Engineer: The target is an HxlR family transcriptional regulator from Bacteroidota, possibly a single domain of it. The site is mostly helical, and the binder is a 94-residue minibinder.

Target: MKLEDNLVLSDQCVEQILAIKDTMELITGKWKILIVVTLLLNGTMRFMELKKALNGIASKKLSKDLQDLEINKLINRKVVKSKPITVEYSITEHGRSLDNLIAELMDWGLNHRKKIIKS

Starting binder: SGLSKMQLLFLIYGLKVLKRYFGLSAEVAERMKEALSEEGERRRREGEPFTVDDVVDVMAEVDPSLSEETLAKIKEVLEDMLELFNDNFGDFDN

Modelled complex:
């Protein structure tokens, strides 16, 4: 849609809207936030340690979500040449920046529930 | 029954929110995180349940200056956190 110049959304506004959408897609879903929180609290973890901590997640789902988080540079994947060979996951500096966002979501959610469910 | 491993981790992460609500120092909050993590691992290893009341007891041991009224309010927030967790992330015991 192209309107008069004074009616066209700025490129900055469009960029901000798309950034919000990207953020929502990244944190949406049952397991990705839980994976991030688990790594924030426990540090470096191996695949089977994560699977045990996230009781109920299928290995295929965990592998897919770890891949997505790695592609988005939120976690590191490191192959450790030990016996047996293991794969370790850890939060990146970029992934650690989600810490405050997740805490604010929790805080907002707790207060929201009090206003809607308990009032 | 007691808290699942993920429920406990969620409550431990929630110490960031509790710290702000109740004015806990960063040092106290870190000691609570360590104490809860250690006690949770011990109870899981030994087959002992870990309840919200037990979590509150550990917090009271770490910071004896917390009044009974403050501990009751902390328990209420922990229970609200569990409801938030269960409603949004599902039940981990099938």
């Amino acid at each position: 849609m192209k309107l008069e110049d004074n009616l066209v959304l700025s490129d900055q506004c469009v960029e901000q809207i798309l950034a919000i959408k990207d953020t929502m897609e990244l944190i949406t879903g049952k397991w990705k936030i839980l994976i991030v929180v688990t790594l924030l609290l426990n540090g470096t973890m191996r695949f089977m340690e994560l699977k045990k901590a996230l009781n109920g997640i299928a290995s295929k789902k965990l592998s897919k979500d770890l891949q997505d988080l790695e592609i988005n540079k939120l976690i590191n994947r490191k192959v450790v040449k030990s016996k047996p060979i293991t794969v370790e996951y850890s939060i990146t500096e970029h992934g650690r920046s989600l810490d405050n966002l997740i805490a604010e979501l929790m805080d907002w959610g707790l207060n929201h529930r009090k206003k809607i469910i308990k009032s | 029954s007691g808290l699942s491993k993920m429920q406990l981790l969620f409550l431990i992460y929630g110490l960031k929110v509790l710290k702000r609500y109740f004015g806990l120092s960063a040092e106290v909050a870190e000691r609570m995180k360590e104490a809860l993590s250690e006690e949770g691992e011990r109870r899981r290893r030994e087959g002992e349940p870990f309840t919200v009341d037990d979590v509150v007891d550990v917090m009271a041991e770490v910071d004896p200056s917390l009044s009974e009224e403050t501990l009751a309010k902390i328990k209420e927030v922990l229970e609200d956190m569990l409801e938030l967790f269960n409603d949004n992330f599902g039940d981990f015991d099938n």

Analyst: The binder meets that site mainly through its helices 1 and 4. All structures and binding outcomes here are predictions, with no measurements behind them.

Engineer: Characterise the outcome of Leu84→Ile in the binder's helix 4.

Analyst: Leu84 rests against target Met106, Leu110 and Arg113. Predicted binding is impaired, so the start remains the incumbent, our best design so far. No reliable pose emerges; isoleucine's branching near the backbone may suit this helix poorly.

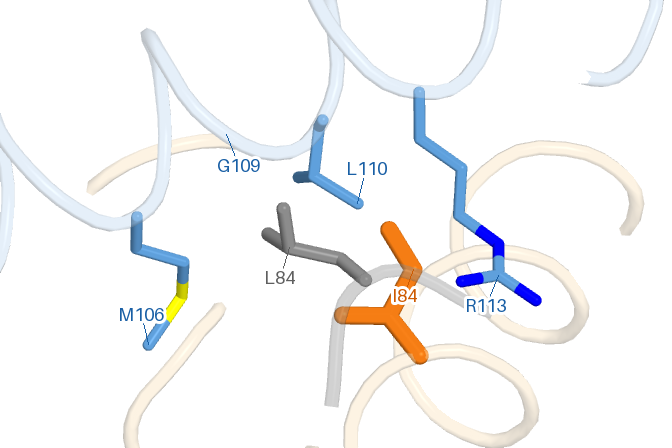
Leu84→Ile is shown near target Met106, Leu110 and Arg113, with the old side chain gray, the new orange and target residues blue. Dashes in these pictures mark polar contacts in a single prediction; the description keeps to bonds found in a majority of the models.

Engineer: Would Tyr13→Phe make predicted binding worse or better?

Analyst: Tyr13, in helix 1, touches target Val37, Leu41, Ile102 and Met106 and hydrogen-bonds to Asp99. Better, by prediction, making this the incumbent. Phe13 meets target Val37, Asp99, Ile102 and Ala103. This largely nonpolar patch may prefer a ring with no hydroxyl to bury.

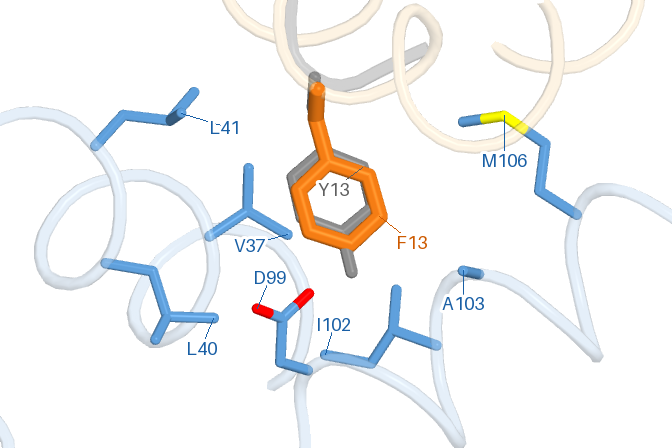
Tyr13→Phe is shown with target Val37, Asp99, Ile102 and Ala103.

Engineer: Does Met81→Gln improve on the incumbent?

Analyst: Met81, in helix 4, lies against target Met106 and Leu110. No, predicted binding declines sharply. Glutamine reaches the same residues, but probably pays for placing a polar amide among them.

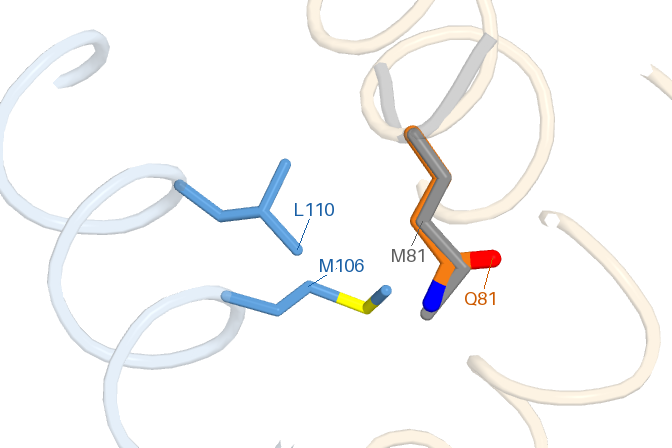
Met81→Gln is shown with target Met106 and Leu110.

Engineer: Would Met81→Tyr/Leu84→Arg/Asp87→Gly be a step backward?

Analyst: These helix 4 residues cover target Met106, Leu110 and Arg113, with Asp87 salt-bridging the arginine. Yes, modelled binding worsens greatly, with no dependable pose. Crowding, buried charge or a loosened helix could each contribute.

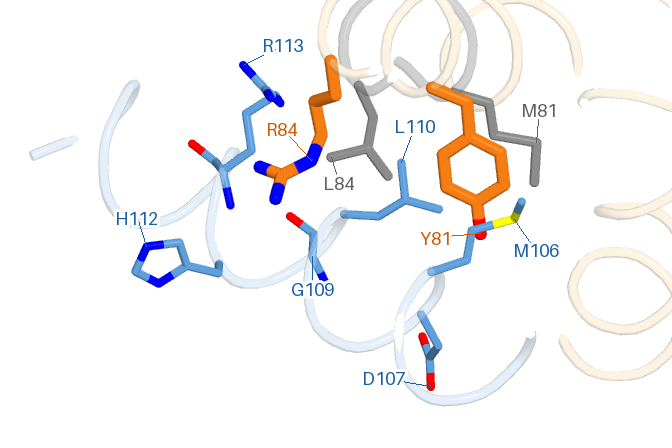
Leu84→Arg/Met81→Tyr is overlaid on the earlier pose near target Met106, Leu110 and Arg113.

Engineer: Is the Met6→Ile/Tyr21→Trp/Glu38→Ala mutant predicted to bind more tightly?

Analyst: In helix 1, Met6 touches target Leu34, Ala53 and Leu54, and Tyr21 hydrogen-bonds to target Asp107. Glu38, in helix 2, has no lasting contact. Yes, it is predicted to bind more tightly and becomes the incumbent. Ile6 gives up target Ala53, while Trp21 keeps the hydrogen bond and adds target Leu110 and Asn111. The larger ring may help, though no substitution is isolated.

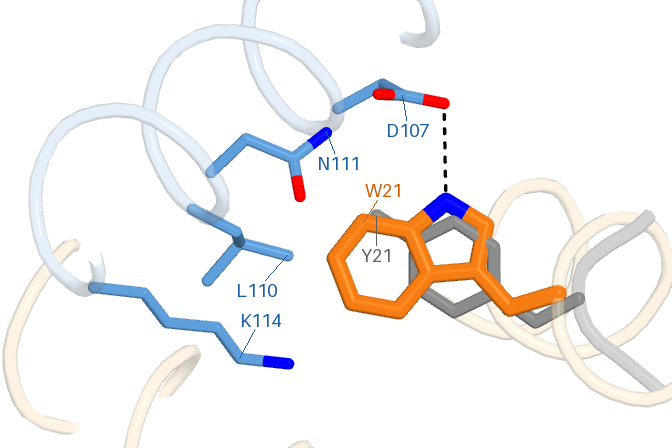
Tyr21→Trp is shown with target Asp107, Leu110 and Asn111.

Engineer: Characterise the outcome of Lys5→Glu.

Analyst: Lys5, early in helix 1, touches target Ala53. Computed binding improves, and the substitution is kept. Glu5 holds that contact, and binder Leu9 gains target Thr38. Negative charge may suit nearby target Lys52, although no salt bridge appears.

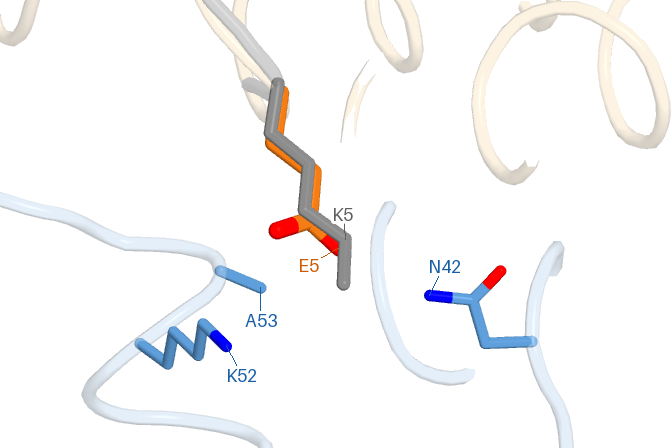
Lys5→Glu is shown with target Lys52 and Ala53.

Engineer: Would Phe89→Tyr make modelled binding worse or better?

Analyst: Phe89, in helix 4, leans on target Lys30 and Leu34. Worse, by prediction. Tyrosine keeps those neighbours, while binder Asp80 loses its salt bridge to target Lys118. The hydroxyl may be awkward to accommodate.

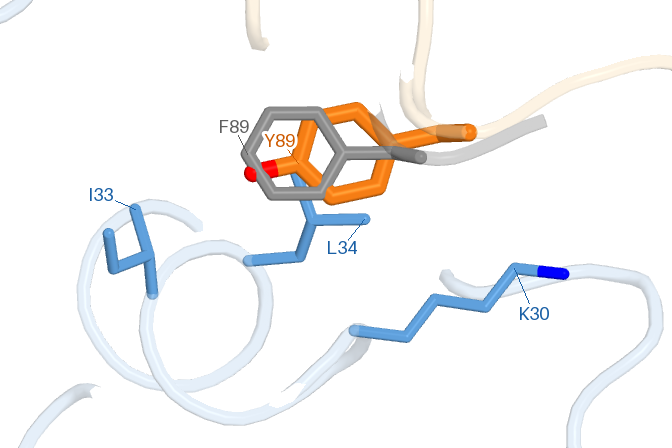
Phe89→Tyr is shown with target Lys30, Ile33 and Leu34.

Engineer: Does Trp21→Arg improve on the incumbent?

Analyst: Trp21 contacts target Asp107, Leu110 and Asn111. No, predicted binding is about on a par, so tryptophan stays. Arginine salt-bridges target Asp107 and hydrogen-bonds to Asn111, perhaps offsetting the lost ring packing.

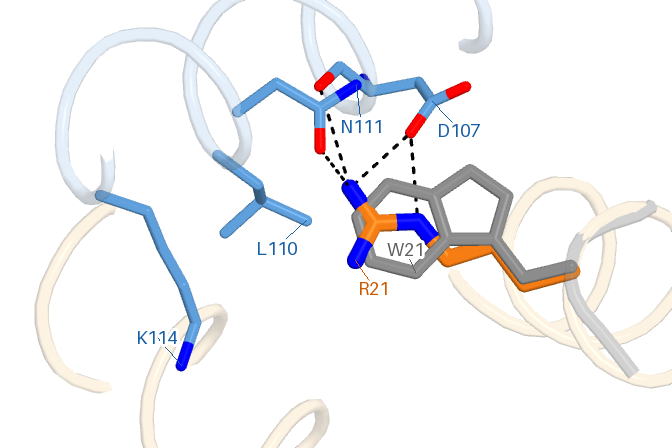
Trp21→Arg is shown with target Asp107, Leu110 and Asn111.

Engineer: Would Ile6→Tyr/Phe13→Lys/Lys16→Asn be a step backward?

Analyst: Along helix 1, Ile6 touches target Leu34 and Leu54, Phe13 sits by target Val37 and Ile102, and Lys16 salt-bridges target Asp99. Yes, computed binding worsens greatly, and the binder cannot be placed reliably. Lysine in a nonpolar patch is one possible cause.

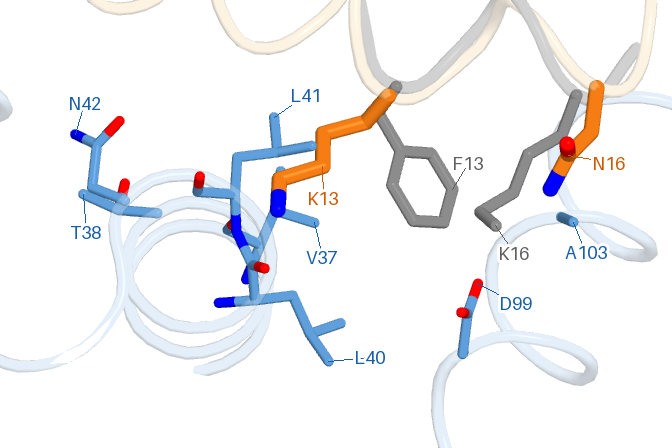
Phe13→Lys/Lys16→Asn is overlaid on the earlier pose near target Val37, Leu41 and Asp99.

Engineer: Is the Phe89→Met mutant expected to bind more tightly?

Analyst: The ring lies against target Lys30 and Leu34. No, predicted binding is far weaker. Methionine touches the same residues, so the contacts don't explain the drop; a flat, rigid shape may matter.

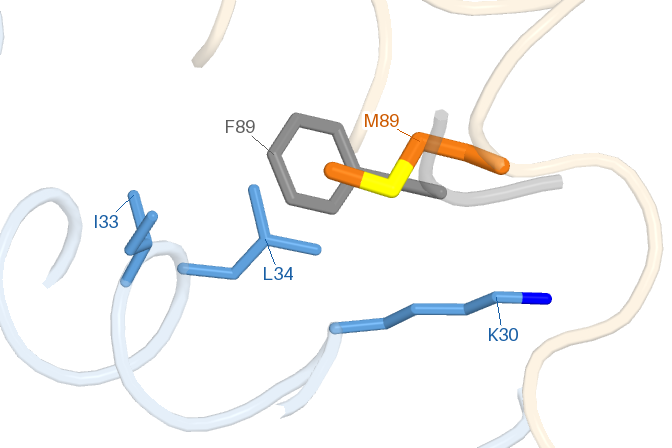
Phe89→Met is shown with target Lys30, Ile33 and Leu34.

Engineer: Characterise the outcome of Leu9→Phe/Phe10→Trp/Phe92→Asn.

Analyst: In helix 1, Leu9 meets target Thr38 and Leu41, and Phe10 meets target Met106. Binder Phe92, in a loop, touches target Trp31 and Leu34. Modelled binding improves, giving a new incumbent. Phe9 adds target Asn42, Trp10 stays on target Met106, and Asn92 makes no persistent contact. Fuller helix packing may outweigh the lost loop contacts, but individual effects are unresolved.

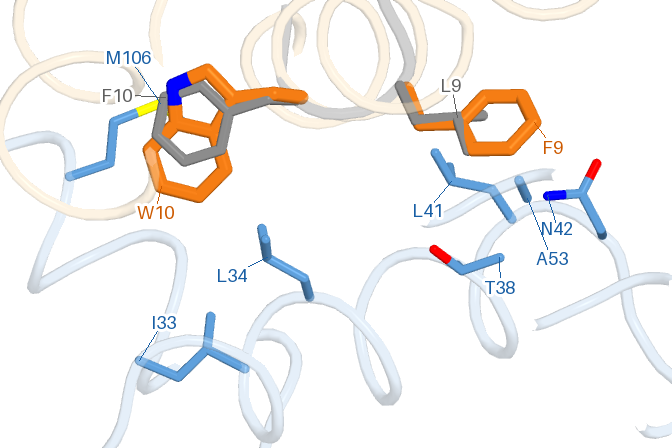
Leu9→Phe/Phe10→Trp is shown with target Thr38, Leu41, Asn42 and Met106.

Engineer: Would Phe13→Ser/Val17→Leu/Phe89→Arg make computed binding worse or better?

Analyst: Phe13 covers target Val37 and Ile102, and Val17, also in helix 1, touches target Met106 and Asp107. Binder Phe89 rests on target Leu34 and Lys30, its backbone hydrogen-bonding to the lysine. Far worse, by prediction, with no trustworthy pose. Replacing both rings with polar groups plausibly strips away hydrophobic packing.

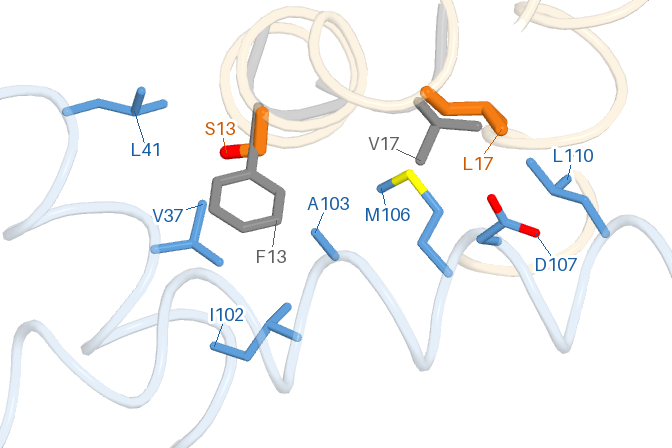
Phe13→Ser/Val17→Leu is overlaid on the earlier pose near target Val37, Ile102 and Met106.

Engineer: Does Ile6→Lys/Leu84→Ile/Asp91→Glu improve on the incumbent?

Analyst: Ile6 touches target Leu34 and Leu54, Leu84 spans target Met106, Leu110 and Arg113, and loop residue Asp91 grazes target Lys30. No, predicted binding declines sharply. Lys6 hydrogen-bonds to the target backbone at Ala53 through Asn55 but leaves Leu34, and Ile84 retains only target Leu110. Lost nonpolar packing is a likely cause, consistent with Leu84→Ile alone.

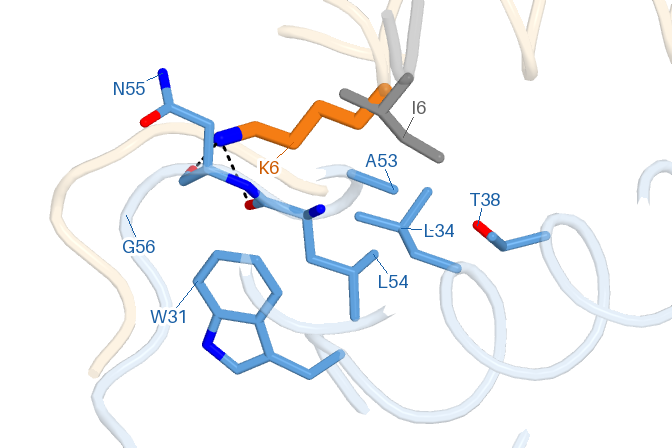
Ile6→Lys is shown with target Leu34, Ala53, Leu54 and Asn55.

Engineer: Would Phe89→Leu be a step backward?

Analyst: Phe89 has its packing on target Lys30 and Leu34 and its backbone hydrogen bond. Yes, computed binding worsens. Leucine adds target Trp31 but loses that bond, and binder Glu83 loses its salt bridge to target Lys118. Hydrophobicity alone seems insufficient here.

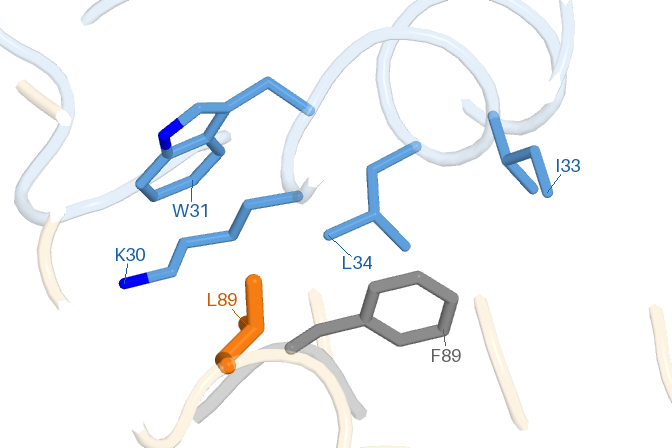
Phe89→Leu is shown with target Lys30, Trp31 and Leu34.

Engineer: Is the Glu5→Asp/Glu83→Arg/Phe89→Tyr mutant predicted to bind more tightly?

Analyst: Glu5 touches target Ala53, Glu83 in helix 4 pairs with target Lys118, and Phe89 meets target Lys30 and Leu34. No, binding is predicted to be weaker. Asp5 only brushes target Ala53, Arg83 forfeits the salt bridge, and Tyr89 lacks the backbone hydrogen bond. Tyrosine probably contributes, given its earlier result alone.

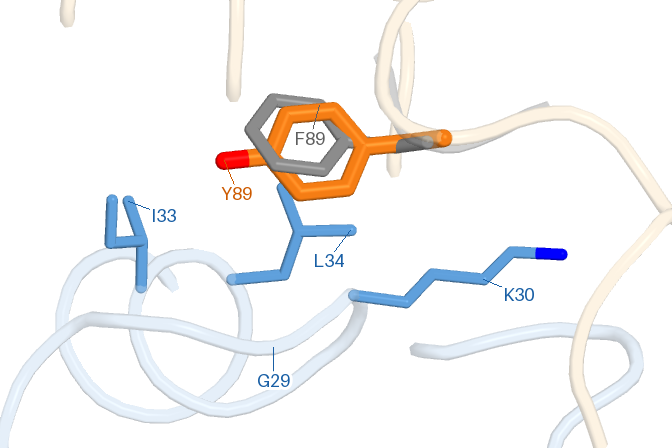
Phe89→Tyr is shown with target Gly29, Lys30 and Leu34.

Engineer: Characterise the outcome of Val17→Tyr/Trp21→Glu/Gly90→Glu.

Analyst: Val17 touches target Met106 and Asp107, Trp21 spans target Asp107, Leu110, Asn111 and Lys114, and loop residue Gly90 skims target Lys30. Predicted binding is severely impaired. Target Lys114 gains a hydrogen bond from Tyr17 and a salt bridge from Glu21, but the tryptophan's packing is gone. Crowding, or repulsion from target Asp107, may add to the cost.

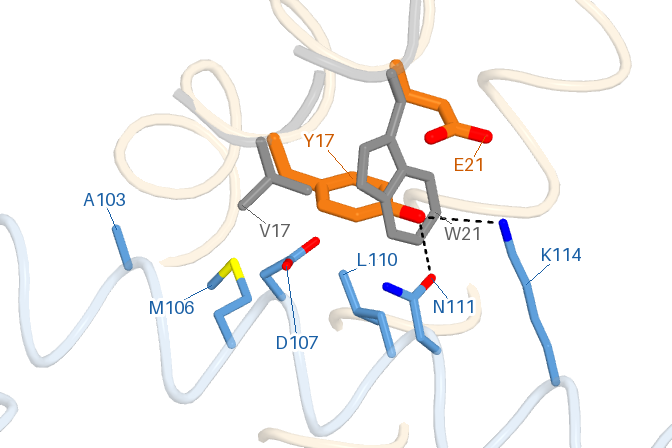
Val17→Tyr/Trp21→Glu is shown with target Asp107, Leu110 and Lys114.

Engineer: Would Asp91→Gly make modelled binding worse or better?

Analyst: Asp91 scarcely reaches target Lys30. Neither, to judge by the prediction, so the incumbent stays. Gly91's backbone hydrogen-bonds to that lysine, while binder Glu83 loses its bridge to target Lys118; the effects may cancel.

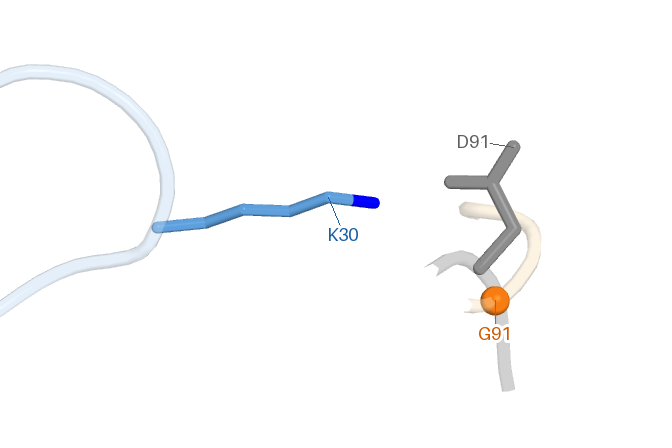
Asp91→Gly is shown with target Lys30.

Engineer: Which design is best overall?

Analyst: The one carrying Lys5→Glu/Met6→Ile/Leu9→Phe/Phe10→Trp/Tyr13→Phe/Tyr21→Trp/Glu38→Ala/Phe92→Asn, predicted to bind far better than the start, with a confidently modelled interface.

Final binder: SGLSEIQLFWLIFGLKVLKRWFGLSAEVAERMKEALSAEGERRRREGEPFTVDDVVDVMAEVDPSLSEETLAKIKEVLEDMLELFNDNFGDNDN

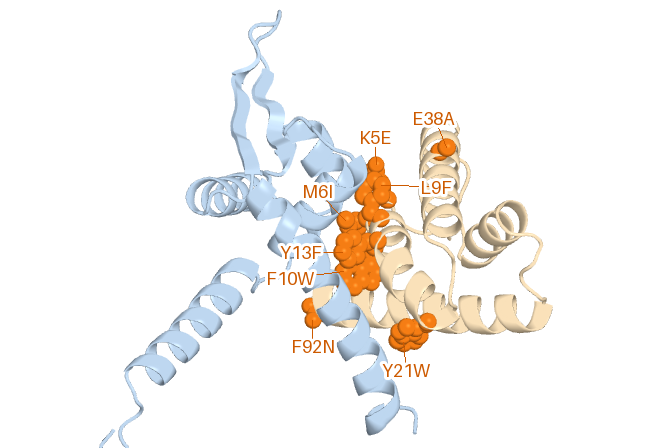
The final complex shows the target in pale blue, the binder in pale orange and side chains that differ from the start as orange spheres.

Engineer: What does this target want from a binder?

Analyst: The predictions favor a hydrophobic centre with charged edges. On helix 1, that means Phe13 against target Val37 and Ile102, and tryptophan or arginine at position 21 by target Asp107. Ile6, Phe9 and Trp10 extend the packing, though their support comes from combined substitutions. On helix 4, they favor Met81 and Leu84 over target Met106 and Leu110, and Phe89 against target Lys30 and Leu34.

Around the edge, they prefer glutamate to lysine at binder position 5. The modelled salt bridges join binder Lys16 to target Asp99, binder Arg20 to target Glu104 and Asp107, binder Asp80 and Glu83 to target Lys118, and binder Asp87 to target Arg113, although none is tested alone.

In the binder, the predictions argue against glutamine at 81, isoleucine at 84, and tyrosine, methionine or leucine at 89. Less directly, they also disfavor charged or small polar residues at 6 and 13, and a bulky residue at 17 combined with an acidic one at 21.